Mutating a nanobody against a probable phenylacetate degradation protein

The target is a probable phenylacetate degradation protein from Bacillales: MAQEELQLHEGLEATCWELLQQVTDPEIPVISMVEMGMIHKVRVEADVVHVEVLPTFVGCPALEIMKRNITEKLVEAEGINQVQVAFVYDPAWTSDRIALDARDKLKSFGIAPPPLDFKPGDTWEVACPYCDSPYTQMENLFGPAACRSILYCRHCKNPFEALKPIY

The starting binder is a nanobody, numbered sequentially along its chain: QVQLVESGGGVVQPGRSLRLSCAASGFTLEESNMGWYRQAPGKQRELVASIMEEEPGTNYADSVKGRFTISRDNSKNTMYLQMNSLKPEDTAVYYCAKNESEKDLIEIYWGQGTQVTVSS

Computed backbone of the complex, before any changes:
């Protein structure tokens, strides 16, 4: 009985993780919050799912949208009637948390993915997401969002965005 | 006491329309985050549409976009789901839901459901 209930909760946690794959980043709709590395912990206790989310920066204006989208998706799971969403800043989100296989989705959206293992003192060199040319130039350090910059590809003549490395 | 009473379900042929109603009591519907869910036999419950005061005010499942419209009539404290161009895959029990938020905890209140059957 207790062992059977524990196995049910483990299966329900797996279901919740699968459902969260369908919850997209409000600002980058081709990528899920899971692929963005924003889902830190998922725990089911009775009919309550507890989710810890790492926002990409302090003061993110999309927190209530994320909470709504997470809640609406997770209650699709039978056995979940309550959702607790906590925004946590320890550990801090870093751009290395973005899933490796999600980086191609970013490129398809016109966003150059951030470099891996970026250290203080490194030079941020950006390849064009469309043609992979290294001949790009920074147009604006601050694009439509604080975490994104606007660049120009000198090879294919297209503007594009890049995600800033956060370390 | 929060109460949600769905109505308007039935049996219809493919391509026809139905309008579901969710009569709310015990709270002000206008100020609440509300939704329609559906569950087909043997399948997991699925969000169909949701409505809230903050923008964006509505959300739709991809499978119903352009066919279904969520709305509310605040003078009647009632939420609606207009379902056009119905398909056999829309066959399910449809549930009205209300999100109750206290701090970080969101509790969901459910209606009893109304059956929609689309068959030729």
């Amino acid at each position: 009985m207790a062992q059977e209930e524990l196995q049910l909760h483990e299966g329900l946690e797996a279901t919740c993780w699968e459902l969260l794959q369908q919850v997209t980043d409000p600002e980058i709709p081709v990528i899920s919050m899971v692929e963005m590395g924003m889902i830190h912990k998922v725990r089911v206790e009775a009919d309550v799912v507890h989710v810890e989310v790492l926002p990409t920066f302090v003061g993110c204006p999309a927190l209530e949208i994320m909470k709504r989208n997470i809640t609406e998706k997770l209650v699709e799971a039978e056995g979940i009637n309550q959702v607790q969403v906590a925004f946590v800043y320890d550990p801090a989100w870093t751009s290395d948390r973005i899933a490796l296989d999600a980086r191609d989705k970013l490129k398809s959206f016109g966003i150059a993915p951030p470099p891996l293992d970026f250290k203080p003192g490194d030079t941020w060199e950006v390849a064009c997401p469309y043609c992979d040319s290294p001949y790009t130039q920074m147009e604006n350090l601050f694009g439509p969002a604080a975490c994104r910059s606007i660049l120009y590809c000198r090879h294919c003549k297209n503007p594009f965005e890049a995600l800033k490395p956060i370390y | 006491q929060v109460q949600l009473v769905e109505s308007g379900g039935g049996v219809v042929q493919p391509g026809r329309s139905l309008r579901l109603s969710c009569a709310a009591s015990g709270f002000t519907l206008e100020e609440s985050n509300m939704g329609w869910y559906r569950q087909a036999p043997g399948k997991q419950r699925e969000l169909v549409a949701s409505i809230m005061e903050e923008e964006p005010g509505t959300n739709y499942a991809d499978s119903v976009k352009g066919r279904f419209t969520i709305s509310r009539d605040n003078s009647k404290n009632t939420m609606y789901l207009q379902m056009n161009s119905l398909k056999p895959e829309d066959t399910a029990v449809y549930y009205c839901a209300k999100n109750e938020s206290e701090k970080d905890l969101i509790e969901i209140y459910w209606g009893q459901g109304t059956q929609v059957t689309v068959s030729s």

All structures and outcomes here are computed predictions, and none has been tested experimentally.

The first candidate carries I106N in the binder's CDR3 loop, and predicted binding deteriorates sharply. I106 rests against target helix residues K67 and T71 while its backbone hydrogen-bonds to that of target strand residue V83. With asparagine, the binder cannot be placed reliably. Asparagine could make the same backbone bond, so the likely problem is a polar side chain in a spot suited to a nonpolar one.

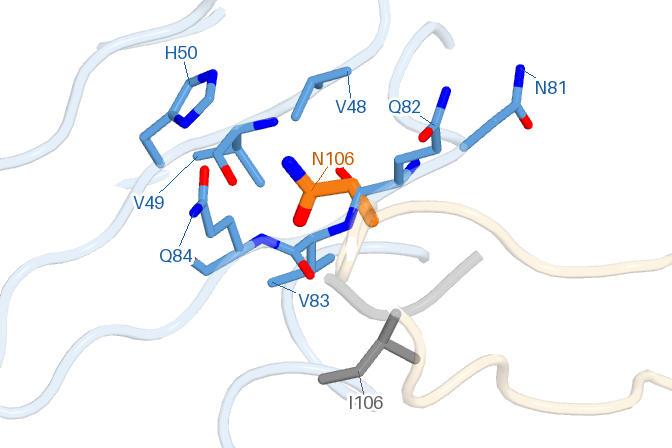
I106N overlaid on the earlier pose, with the old side chain gray, the new one orange and target residues, including Q82, V83 and Q84, blue. Dashes in these pictures mark polar contacts in a single prediction; the discussion ignores those that don't recur across predictions.

If I106W and E107Y are applied to the starting design, binding is expected to drop steeply. No dependable complex emerges. Tryptophan may be too bulky to fit beside the target helix, but tyrosine also replaces a glutamate that leans on target Q82, so either mutation could be responsible.

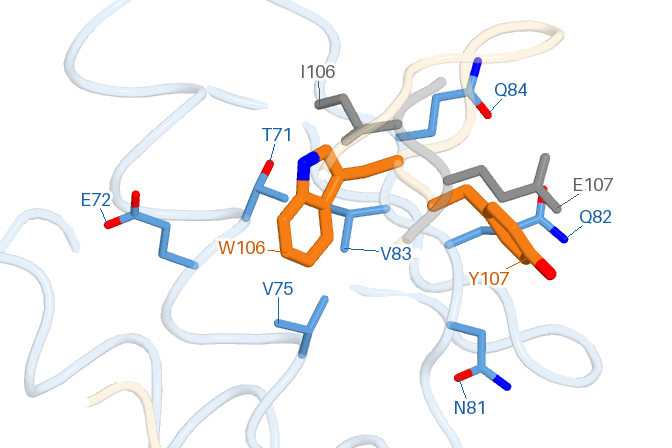
I106W and E107Y overlaid on the earlier pose, near target T71, V75, Q82 and V83.

Together, P56I in CDR2 and D104T in CDR3 make modelled binding much weaker. Both original residues hydrogen-bond through their backbones, P56 to target R68 and D104 to target V85. The variant's placement is uncertain, perhaps because the new side chains reshape the loops that present those backbones.

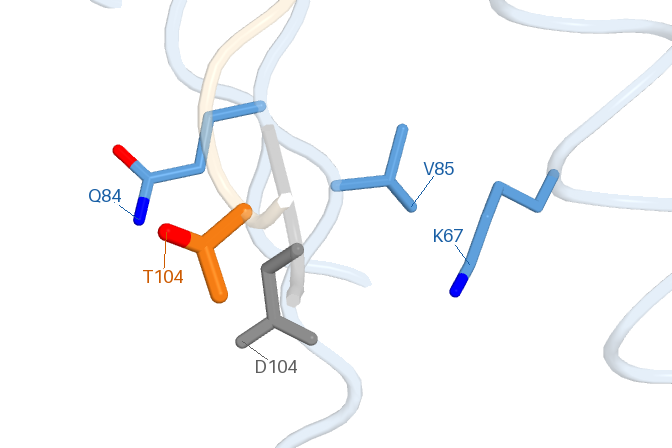
D104T overlaid on the earlier pose, near target K67, Q84 and V85.

For the S50H and I106F variant, predicted binding deteriorates greatly. The small CDR2 serine hydrogen-bonds to target E72, and I106 fits against the same helix. Rings at these positions may crowd the interface, though there is no trustworthy structure to confirm it.

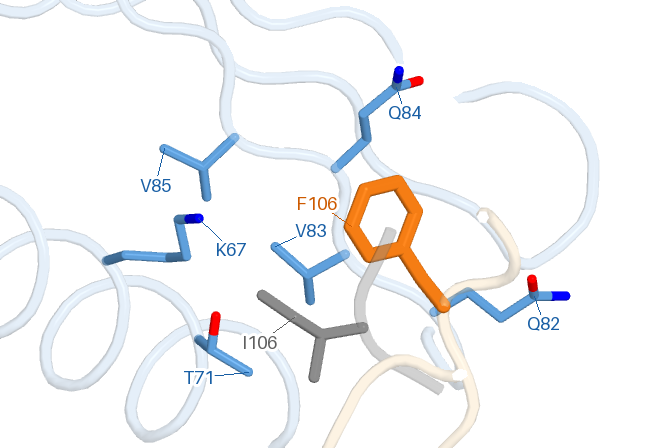
I106F overlaid on the earlier pose, near target K67, T71 and V83.

If D104N alone is applied, computed binding falls a long way. The original backbone bond to target V85 gives way to an unresolved arrangement. Asparagine is nearly the same size as aspartate, so the negative charge may matter, possibly because target K67 is nearby. The contacts alone do not explain the loss.

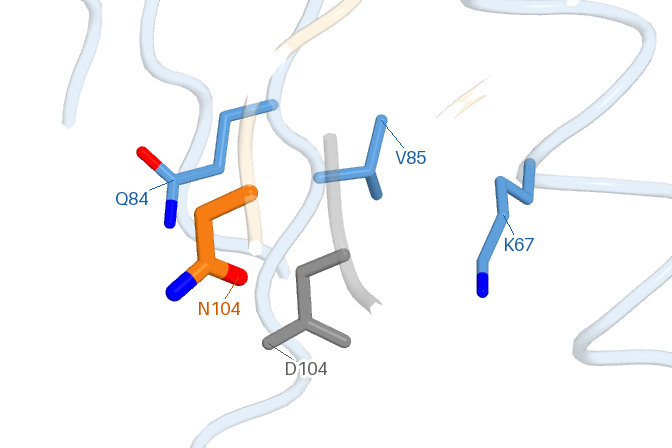
D104N overlaid on the earlier pose, near target K67, Q84 and V85.

I108H makes predicted binding far weaker. This CDR3 isoleucine lies against target V75 and pairs its backbone with target N81. Histidine leaves the binder without a settled position, plausibly because a polar ring is a poor partner for valine's hydrocarbon side chain.

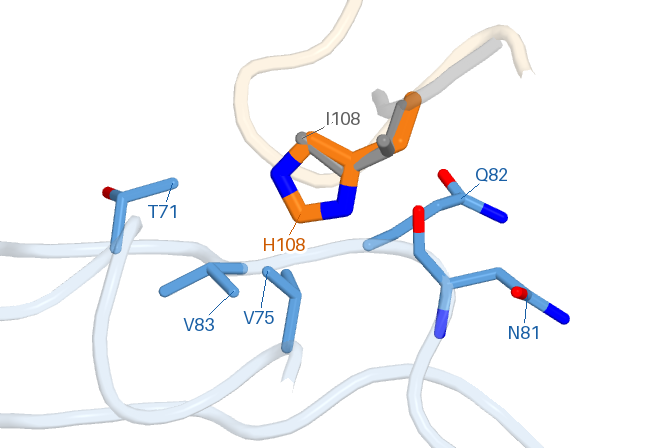
I108H overlaid on the earlier pose, near target T71, V75 and N81.

For the CDR2 variant with E54F and N59T, modelled binding deteriorates severely. E54 has no lasting target contact, whereas N59 hydrogen-bonds to target E72. The new complex is unreliable. Threonine may fail to reach E72, although an effect of the phenylalanine cannot be excluded.

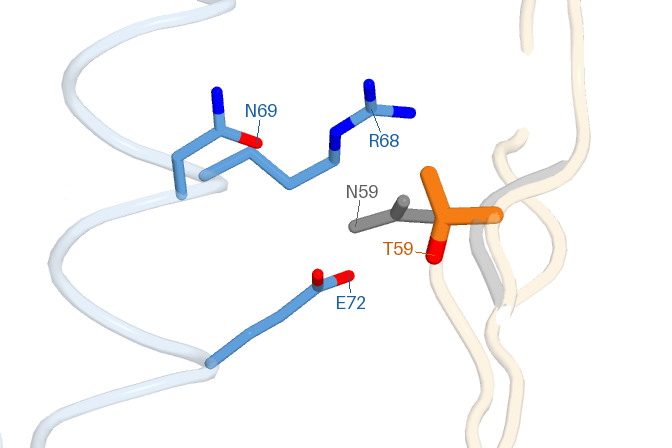
N59T overlaid on the earlier pose, near target R68, N69 and E72.

If G57S and I106V are applied, predicted binding goes up, and this candidate replaces the starting design as the running best. In CDR2, S57 grazes target R68, where glycine had no steady contact. V106 keeps the contact with target T71 and the backbone bond to V83 but lets go of K67, which now hydrogen-bonds to the backbone of binder K103. The smaller nonpolar side chain may let CDR3 settle more comfortably, but neither mutation is tested alone.

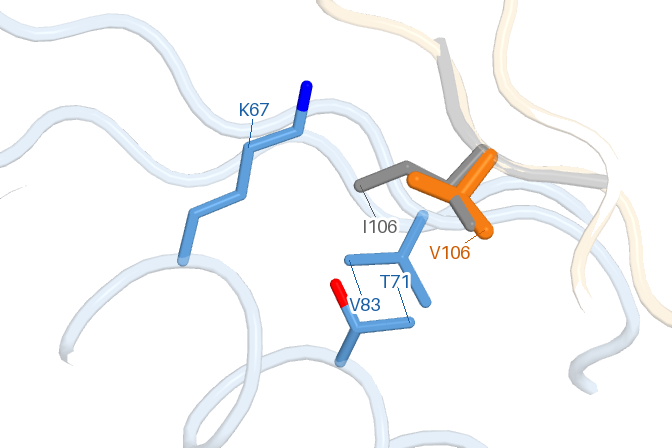
I106V with target K67, T71 and V83.

Adding S50D and V106M to this running best makes computed binding much weaker. S50 now hydrogen-bonds to both R68 and E72 of the target, and the variant has no well-defined placement. Aspartate might suit R68 yet repel E72, while methionine may be too long for valine's place against target T71.

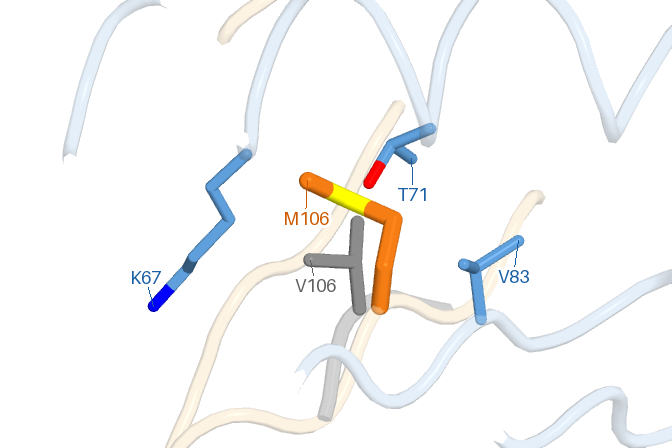
V106M with target K67, T71 and V83.

For the N59S and V106I variant, binding is predicted to deteriorate sharply. Binder N59 bonds to target N69 and E72 before the change, and the whole arrangement is uncertain afterward. Since the starting design accommodates isoleucine at 106, suspicion falls on the shorter serine, though undoing the valine may also contribute.

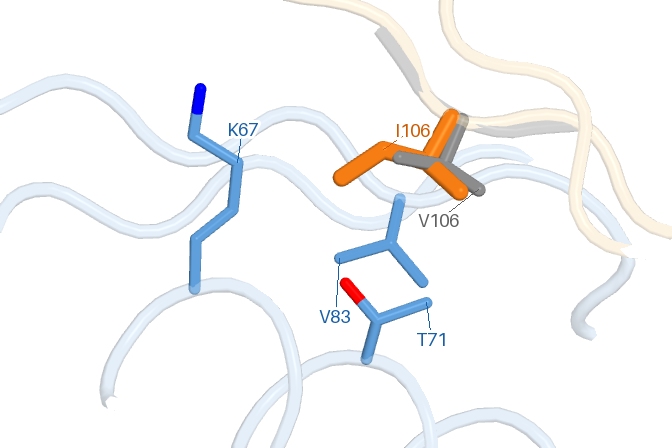
V106I with target K67, T71 and V83.

If M52E and V106F are applied, expected binding goes down steeply. M52 in CDR2 lies along target R68. Glutamate might seem a natural partner for arginine, but no convincing complex results. Losing methionine's nonpolar surface, forcing a ring against target T71, or both could outweigh any attraction.

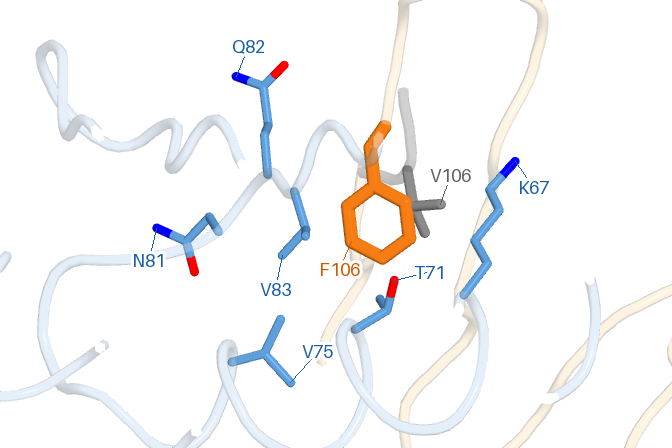
V106F overlaid on the earlier pose, near target K67, T71, V75 and V83.

S101E makes predicted binding stronger and joins G57S and I106V in the running best. The CDR3 serine has no persistent target contact, while glutamate forms a salt bridge with target K67. The gain belongs to this mutation alone, and it probably comes from a longer, negatively charged side chain reaching the positive lysine.

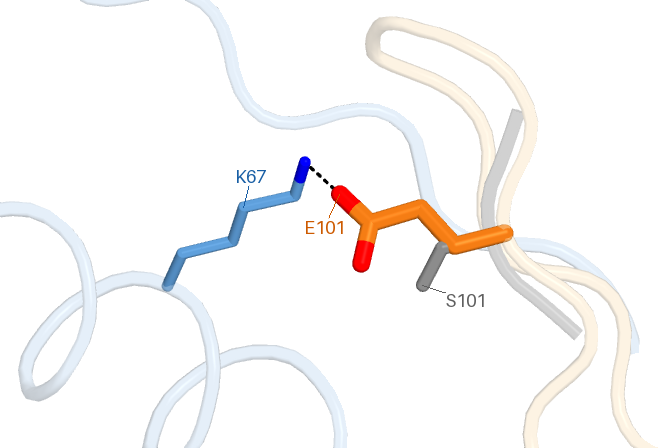
S101E with target K67.

For the N59D and D104S variant, modelled binding deteriorates greatly. D104 only brushes the target in the running best, and S104 gains a hydrogen bond to target Q84, while binder I108 adds contact with N81. However, D59 replaces a hydrogen bond to target E72 with a close approach of like charges, and binder S50 and P56 lose their bonds to target R68. Repulsion at CDR2 seems to outweigh the new CDR3 contacts.

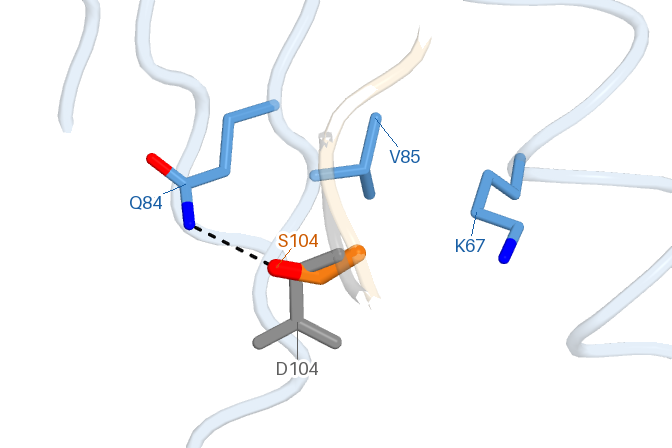
D104S with target K67, Q84 and V85.

If N59E and I108N are applied, computed binding drops heavily. The binder cannot be positioned with any certainty. Glutamate would put a negative charge where N59 bonds to target E72, and asparagine would remove the nonpolar partner of target V75, so both are plausible causes.

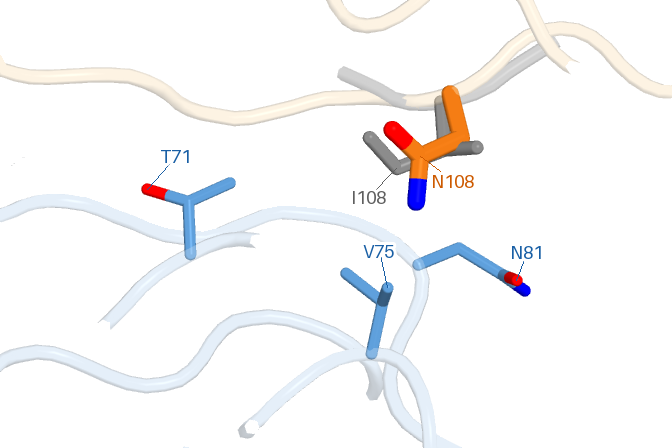
I108N overlaid on the earlier pose, near target T71, V75 and N81.

S57H with I108H makes predicted binding far weaker. S57 has only a glancing contact with target R68, while I108 sits against target V75, and the variant yields no reliable arrangement. I108H was damaging by itself earlier and may suffice here, which leaves the effect of S57H unknown.

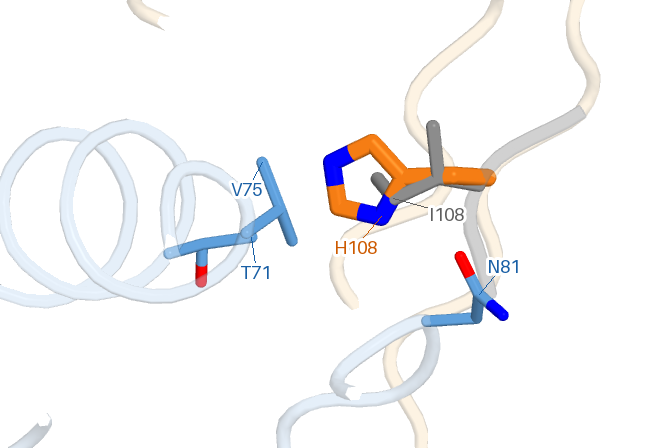
I108H overlaid on the earlier pose, beside target T71, V75 and N81.

For the I108V variant, predicted binding persists about unchanged, and the running best keeps isoleucine. Valine preserves both the contact with target V75 and the backbone bond to N81. Set beside histidine and asparagine, it suggests that nonpolar character matters more here than isoleucine's extra carbon.

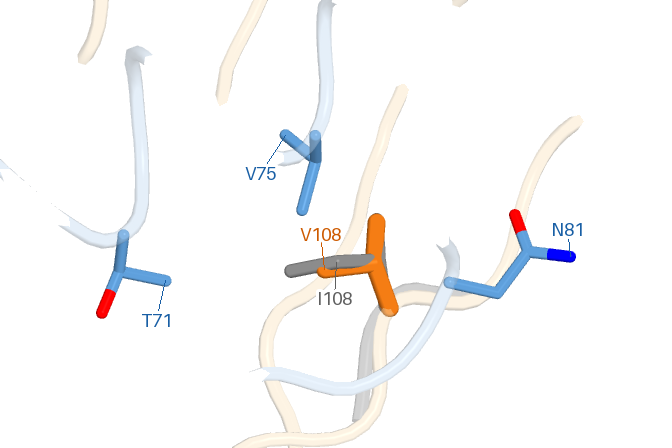
I108V with target T71, V75 and N81.

If N33W and E107T are applied, modelled binding goes up, and both enter the running best. N33 in CDR1 has no steady target contact, but tryptophan lies against target E72 and hydrogen-bonds to it, as its ring NH allows. T107 keeps the contact with target Q82 and adds a hydrogen bond there. Both positions gain interactions, so the credit cannot be divided.

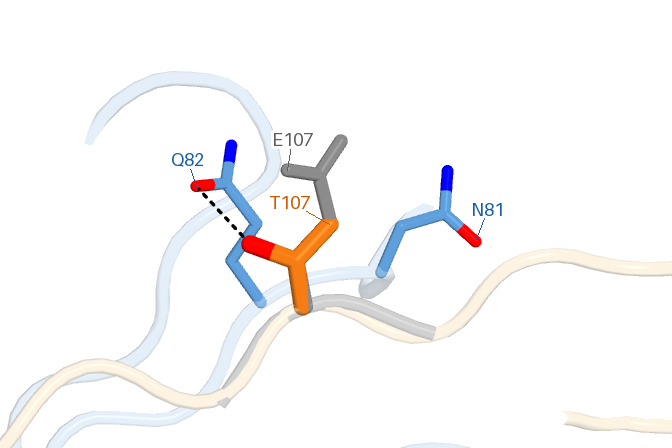
E107T with target N81 and Q82.

N59S with L105E makes expected binding much weaker, and neither is kept. S59 loses asparagine's bonds to target N69 and E72. Binder S50 also loses its bonds to R68 and E72, and P56 its bond to R68. In CDR3, E105 retains leucine's contact with target Q84 but not Q82, and binder E101 ends up near the like-charged target E64. The pattern suggests that N59 supports a wider CDR2 network, though L105E may share the blame.

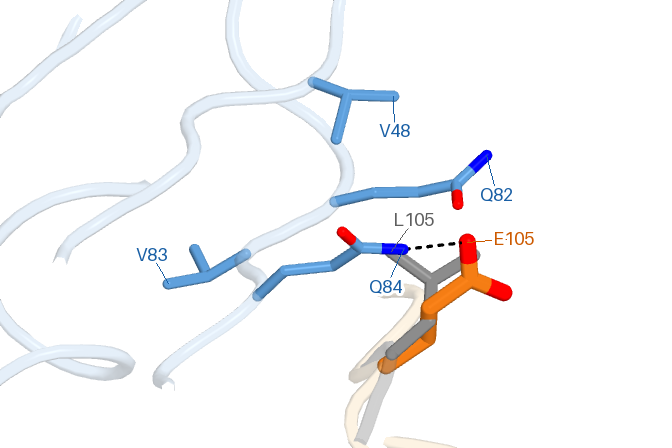
L105E with target V48, Q82, V83 and Q84.

The overall best design carries N33W, G57S, S101E, I106V and E107T. Its interface is modelled with confidence, and it is predicted to bind far better than the starting design.

Its sequence is: QVQLVESGGGVVQPGRSLRLSCAASGFTLEESWMGWYRQAPGKQRELVASIMEEEPSTNYADSVKGRFTISRDNSKNTMYLQMNSLKPEDTAVYYCAKNEEEKDLVTIYWGQGTQVTVSS

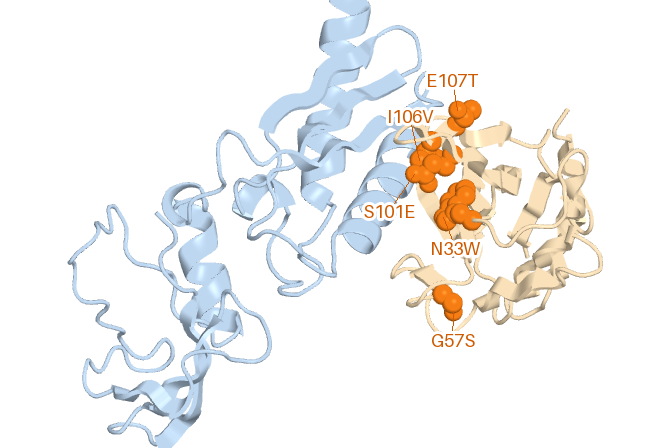
The whole final complex, with the target pale blue, the binder pale orange and the side chains that differ from the start as orange spheres.

The predictions favor a binder that engages both the target's helix and the neighbouring strand. In CDR3, positions 106 and 108 pair their backbones with target V83 and N81 and set compact, branched, nonpolar side chains against T71 and V75. The best design has valine at 106, and either isoleucine or valine serves at 108. Around them, the favored residues are glutamate at 101 for target K67, leucine at 105 for Q82 and Q84, and threonine at 107 for Q82. Aspartate is best retained at 104, although its role is unclear.

Around target R68, N69 and E72, the predictions favor uncharged hydrogen-bonding partners, namely binder W33, S50 and N59, supported by M52 and P56. The binder's framework residues Y37, Q44, R45, L47 and W110 together cover target E72, V75 and E76, but they are never varied, so their preferences are unknown.

The predictions disfavor polar or bulky replacements at binder positions 106 and 108, acidic side chains near target E72, and replacing binder N59. The warnings against I106N, I108H and D104N are the firmest because each is tested alone, while the others are inferred from paired mutations.